Target, a thioesterase domain-containing protein from Alphaproteobacteria: MRALPPYADLLGLSIAELRDGMPLLTMPFGEAVLGRPGFVHGGAIAGLLEMAAFAALHASLADEADVTVKPVNVSVDYLRGGREKITYALGHVSRLGRRIANVDVSAWQDDPGAPIATARMTMLLRRG

Starting design, an 88-residue minibinder: NPPHATYGEKLELAEKFEPIFKKHLEDGSKGDISDVAVDFLEEEGVNDDDELILARAFAQAQQKVEVKGEDELEEFMNAFRAGIPPNQ

Predicted starting complex, target first:
């Protein structure tokens, strides 16, 4: 499994476990991710979603050497504010093509059925 | 890396792609149209930055227009062209 990029360290991200082969990311609450008082910053949530998408895609590419990934587009839906607790994110690769991959991501705190935000990312793949 | 394409050259590339997409729809062809589009750009020798710009415009058009057949192609191509930034 590929390590998360250095940006993940700014958010305090860790891979807690694999769920059906996909990395489950955690983001602790603290000063680094604080938005308005009592709430996780929306930018931190977006960063978590992107890192979870990156992690899911790389897990799906684990058997391929020398693949580079560039984000093409990202759409984020903020559904509710994140509170002063840990936030989880999990990606699902909905399509893995030769040149284009699509990854759906959900972030939640208490219940994965009630996410605080979701994202869809389109990624450009370069093999070789 | 080839030189950057002008706005007009990017629009010409989009025009060249339209019959490729039409043929893909007619043949019920294998593979994802997104892969076909990127392969086309690579075959045309597009600069890496322009490839990303055109791939982004294509992805954004896919979010706006679901192409099930030829009837949606004109609307898709309008959205694709509109997503190409007009300044180099």
């Amino acid at each position: 499994m590929r390590a998360l990029p250095p940006y993940a360290d700014l958010l305090g991200l860790s891979i807690a476990e694999l769920r059906d082969g996909m990395p489950l990311l955690t983001m602790p609450f603290g000063e680094a991710v604080l938005g308005r008082p009592g709430f996780v910053h929306g930018g931190a949530i977006a960063g978590l979603l992107e890192m979870a998408a990156f992690a899911a895609l790389h897990a799906s590419l684990a058997d391929e050497a020398d693949v580079t990934v560039k984000p093409v587009n990202v759409s984020v839906d903020y559904l509710r504010g994140g509170r002063e607790k840990i936030t989880y994110a999990l990606g699902h690769v909905s399509r893995l093509g030769r040149r284009i991959a699509n990854v759906d991501v959900s972030a939640w705190q208490d219940d994965p059925g009630a996410p605080i935000a979701t994202a869809r990312m389109t990624m450009l793949l370069r093999r070789g | 890396n080839p030189p950057h394409a002008t706005y007009g050259e990017k629009l010409e590339l989009a025009e060249k792609f339209e019959p490729i997409f039409k043929k893909h729809l007619e043949d019920g062809s294998k593979g994802d149209i997104s892969d076909v589009a990127v392969d086309f750009l690579e075959e045309e020798g597009v600069n890496d930055d322009d490839e990303l710009i055109l791939a982004r415009a294509f992805a954004q058009a896919q979010q706006k227009v679901e192409v099930k057949g030829e009837d949606e192609l004109e609307e898709f191509m309008n959205a694709f062209r509109a997503g190409i930034p007009p300044n180099q």

The site is a stretch of the target's strands, together with the loop G97, R98 and R99. Target residues V72, I100 and L124 offer hydrophobic surface, N73, S75 and T122 are polar, and K70, R95, R120 and R126 add to the loop's positive charge. The binder meets it with helix 2, the loop just before it, and helix 3. All structures and binding effects here are computed, and none has been tested by experiment.

Grafting D35L onto the starting design, the first baseline, is predicted to loosen its grip on the target sharply. Binder D35, in helix 2, lies against target G97 and R98 and hydrogen-bonds to the backbone of R98, R99 and I100. With leucine, the binder cannot be placed reliably. A carboxylate can accept hydrogen bonds from a run of backbone amides, and leucine, though similar in size, cannot, which probably explains the loss.

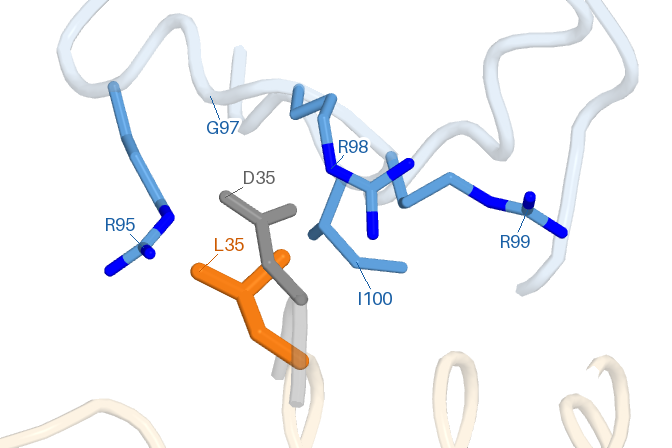
D35L beside target R95 and G97 to I100, with the old side chain gray, the new one orange and target residues blue. Each close-up shows one of several predicted models, with close polar atoms joined by dashes; the text follows the consensus of the predictions, so the two can differ.

D35Y: predicted binding deteriorates greatly versus the baseline. This substitution removes the same carboxylate, and again no dependable binding mode emerges. Tyrosine can hydrogen-bond, but its hydroxyl sits beyond a bulky ring, probably too far out to take aspartate's place against the target backbone.

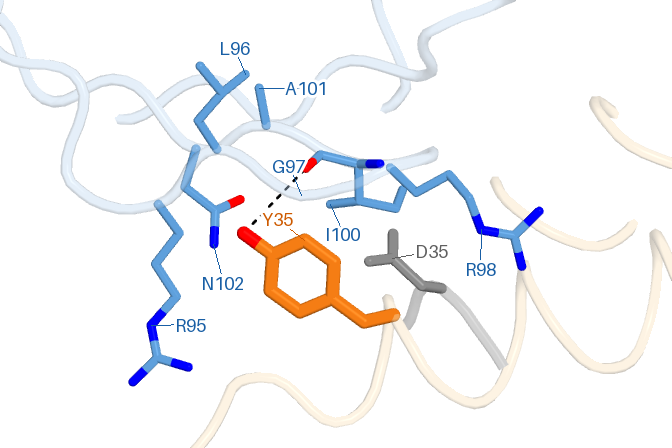
D35Y with nearby target residues including G97, R98 and I100.

The D39Y candidate is assessed; the predicted verdict is detrimental. One helical turn beyond D35, binder D39 forms salt bridges with target R98 and R99. The tyrosine version has an uncertain pose, plausibly because a neutral ring cannot supply the charge that pairs with these arginines.

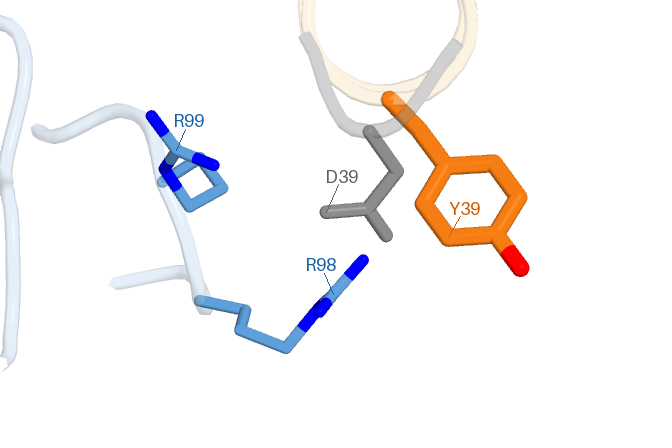
D39Y beside target R98 and R99.

Putting R56L into the baseline loosens its modeled grip. Binder R56, in helix 3, rests on target V72 and hydrogen-bonds to its backbone. Leucine might seem a natural neighbor for valine, yet the candidate finds no convincing placement, suggesting that a hydrophobic side chain is not enough here.

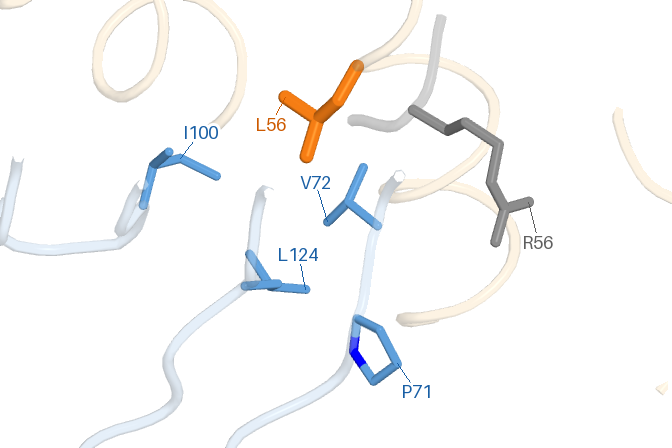
R56L with target P71, V72, I100 and L124.

G31E: predicted binding improves over the baseline. Binder G31, in the loop before helix 2, has no consistent contact with the target, whereas glutamate reaches target R98 and forms a salt bridge. The gain likely comes from this added charge pair at a previously idle position. G31E is carried forward.

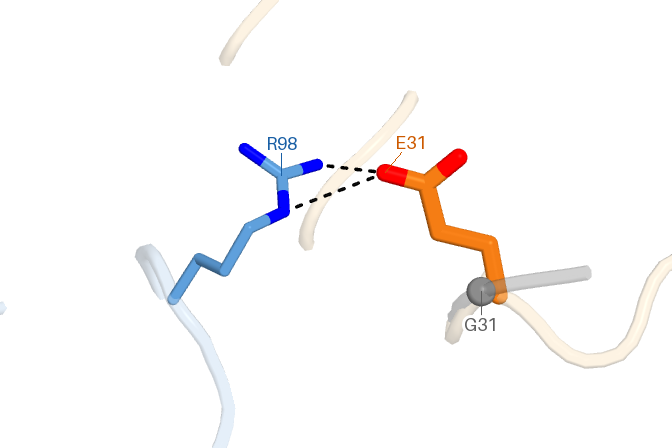
G31E beside target R98.

For D32S, made on the G31E baseline, the computed verdict is detrimental. Binder D32, in the same loop, both touches target R95 and forms a salt bridge with it. Serine stays in contact but loses the charge pair. Elsewhere, binder D35 loses its packing against target R99, and D39 its salt bridge to that residue, so D32 may also help seat helix 2.

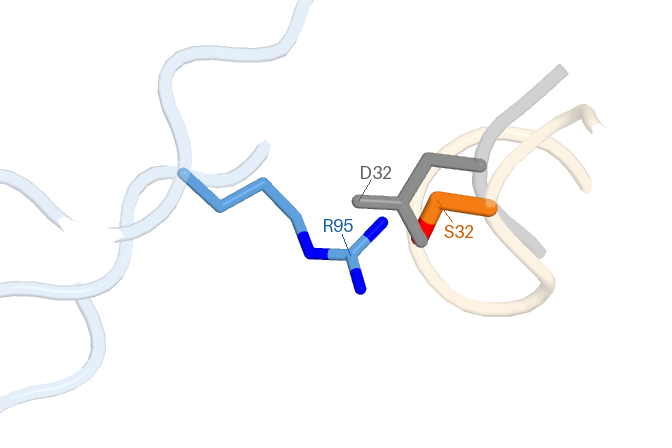
D32S beside target R95.

Grafting R56L onto the baseline, now with G31E present, greatly loosens its predicted grip. The arginine that hydrogen-bonds to the backbone of target V72 is gone, and the binder's position is again unresolved. The added salt bridge in the loop apparently cannot compensate for this change in helix 3.

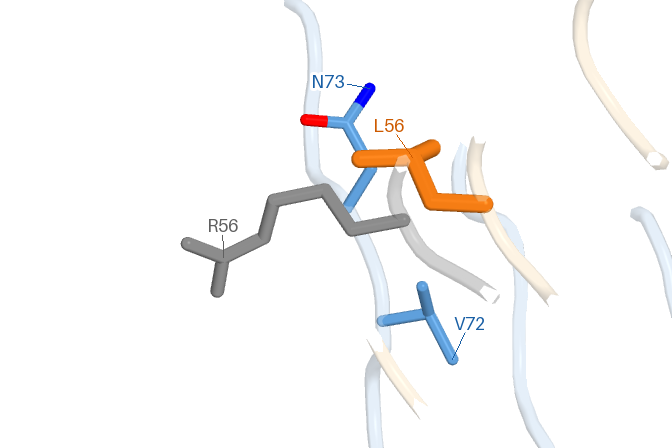
R56L beside target V72 and N73.

Q63Y: modeled binding deteriorates steeply versus the baseline. Binder Q63, farther along helix 3, hydrogen-bonds to target S75 in this background. Tyrosine yields no trustworthy pose. Its rigid ring may not fit where the flexible glutamine does, though there are no new contacts to confirm that.

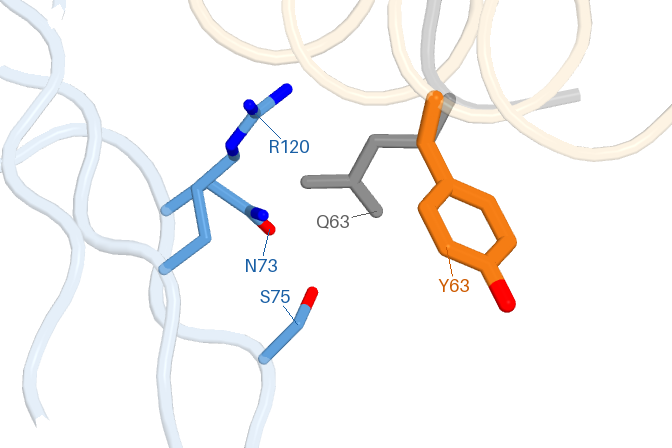
Q63Y with target N73, S75 and R120.

The V38I candidate is assessed; the predicted verdict is inconsequential. Binder V38, in helix 2, nestles against target R99, I100 and L124, and isoleucine touches the same residues. Both side chains are branched and hydrophobic, and the extra carbon seems to be tolerated without adding much. The baseline keeps valine.

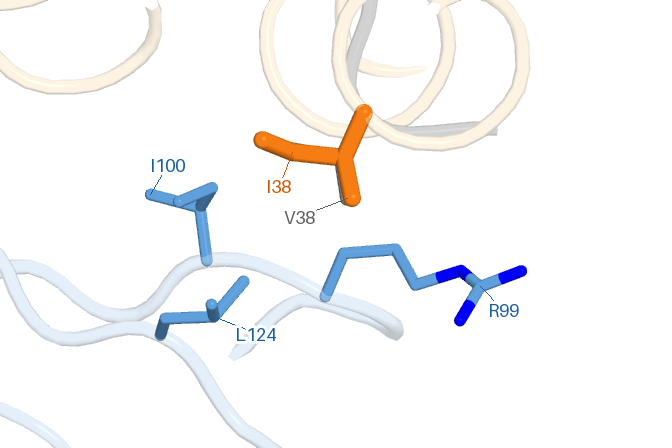
V38I with target R99, I100 and L124.

Introducing R56K leaves the baseline's predicted grip about unchanged. Lysine gives up the hydrogen bond to the backbone of target V72 and instead lies along V72 and N73. That bond therefore seems dispensable. What lysine shares with arginine, and leucine lacks, is a long, flexible chain with a positive tip. R56 stays.

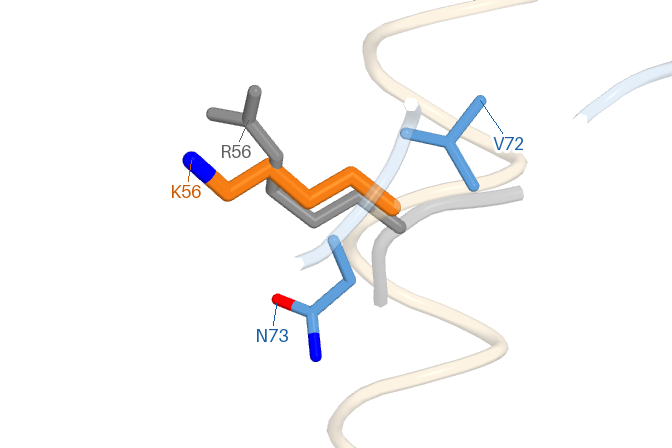
R56K beside target V72 and N73.

Q63E: computed binding improves over the baseline. Glutamate keeps glutamine's hydrogen bond to target S75 and adds a salt bridge with target R120. The two side chains have nearly the same shape, so the new charge is the likely source of the gain. The baseline becomes G31E+Q63E.

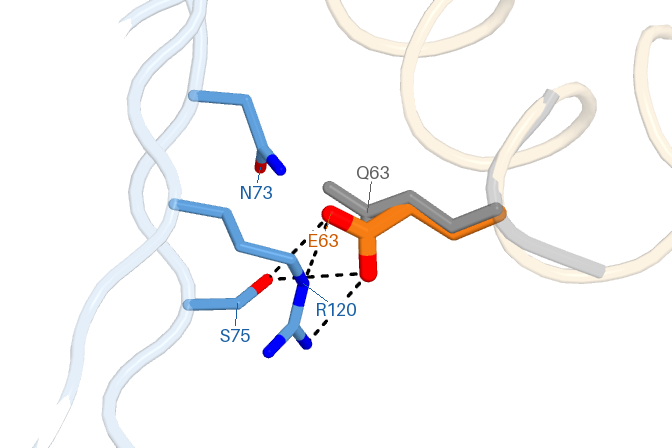
Q63E with target N73, S75 and R120.

For the Q60T candidate, the predicted verdict is detrimental. Binder Q60, in helix 3, hydrogen-bonds to target N73, while threonine only grazes it. Threonine is also polar, but it appears too short to span the gap.

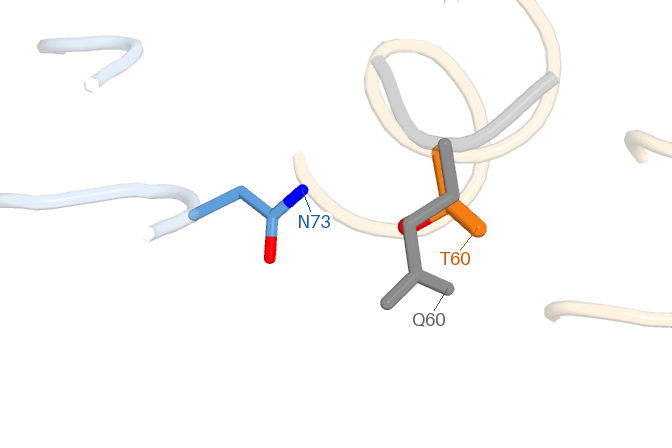
Q60T beside target N73.

Grafting E63R onto the baseline is expected to loosen its grip drastically. Arginine still hydrogen-bonds to target S75, but it now lies against target R120, putting like charges where the salt bridge was. Binder Q60 also loses its hydrogen bond to target N73. Glutamate, glutamine and arginine all reach S75 and rank in that order, which points to charge as the difference among them.

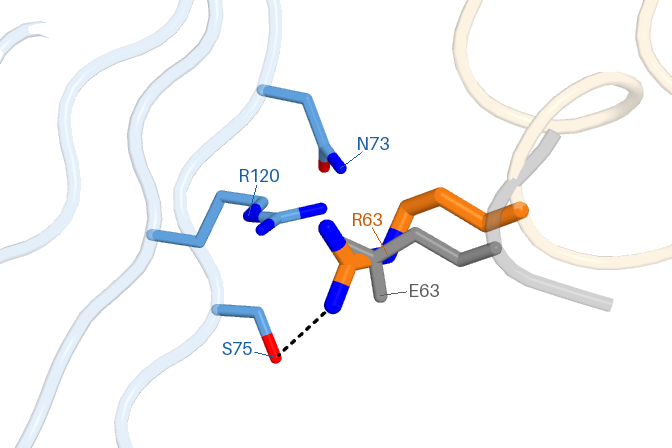
E63R with target N73, S75 and R120.

R56H: predicted binding falls far below the baseline. In this background binder R56 simply leans on target V72, whereas histidine touches V72 and N73 and hydrogen-bonds to N73. These contacts do not explain the drop. Like leucine, however, histidine is shorter than arginine and usually uncharged, consistent with a preference for length, positive charge or both.

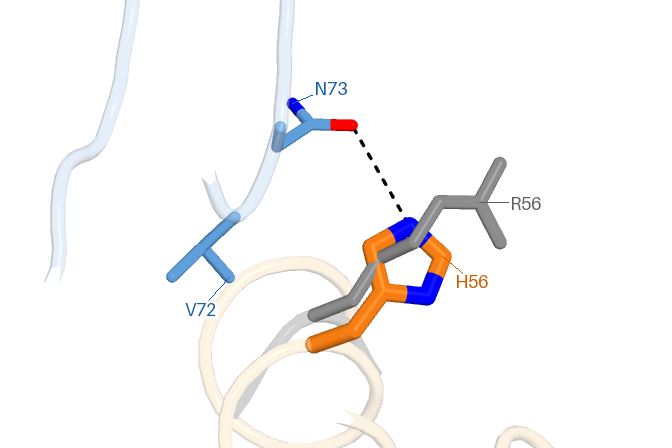
R56H beside target V72 and N73.

The A55L candidate is assessed; the predicted verdict is beneficial. Binder A55, in helix 3, touches target V72, while leucine settles against target L124. Binder D48 loses its salt bridge with target R126, and binder E51 its contact with L124, but fuller hydrophobic packing plausibly outweighs both losses. A55L joins the baseline.

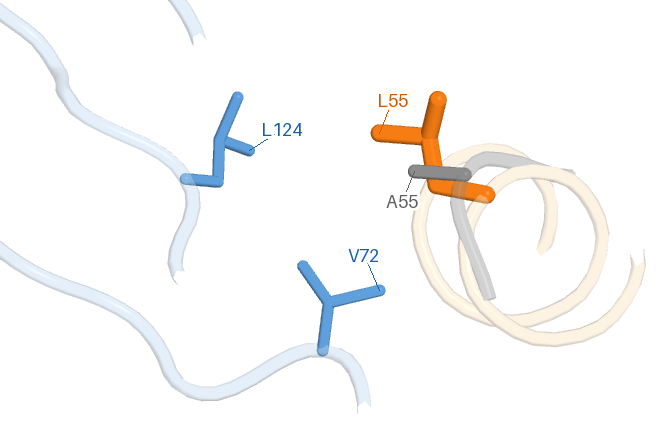
A55L beside target V72 and L124.

Putting L55G into this baseline greatly loosens its modeled grip. The packing against target L124 disappears, leaving only a faint contact with V72. Glycine probably leaves hydrophobic surface uncovered and may also destabilize helix 3. The baseline keeps leucine.

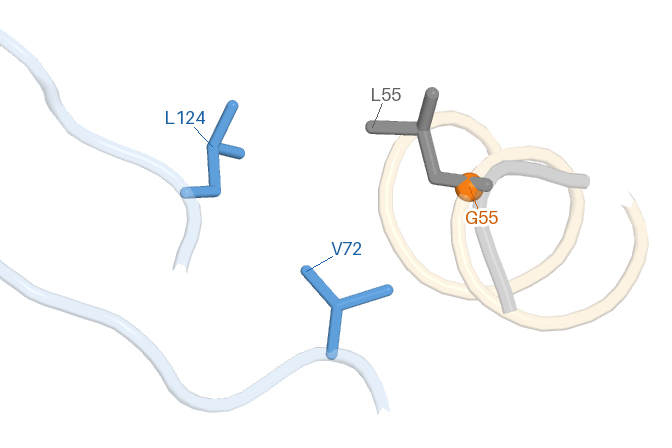
L55G beside target V72 and L124.

The best design overall is G31E+A55L+Q63E, which ranks far above the start in predicted binding and has a confidently modeled interface.

Its sequence: NPPHATYGEKLELAEKFEPIFKKHLEDGSKEDISDVAVDFLEEEGVNDDDELILLRAFAQAQEKVEVKGEDELEEFMNAFRAGIPPNQ

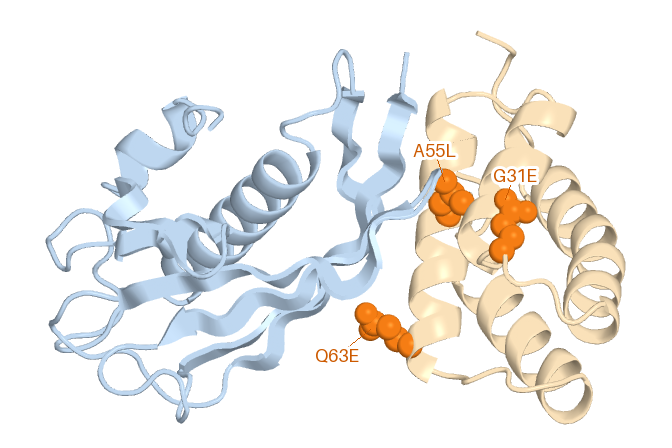
The whole final complex, with the target pale blue, the binder pale orange and the side chains changed by G31E+A55L+Q63E as orange spheres.

Against this target, the predictions favor acidic side chains facing the arginines, arranged around a small hydrophobic center. On the binder's loop and helix 2, that means E31 for target R98, D32 for R95, and D39 for R98 and R99. Binder position 35 is best left as aspartate, whose short carboxylate meets the target backbone from R98 to I100. Binder E42 and E51 also pair with target arginines in the final model, though neither is varied here.

In the center, the predictions favor valine or isoleucine at binder position 38 and leucine at 55, both against target L124. Farther along helix 3, they favor arginine or lysine at 56, glutamine at 60 to reach target N73, and glutamate at 63 to engage target S75 and R120. They disfavor replacing the acids at 32, 35 or 39 with the neutral residues tried, as well as glycine at 55, leucine or histidine at 56, the shorter threonine at 60, and a bulky ring or positive charge at 63.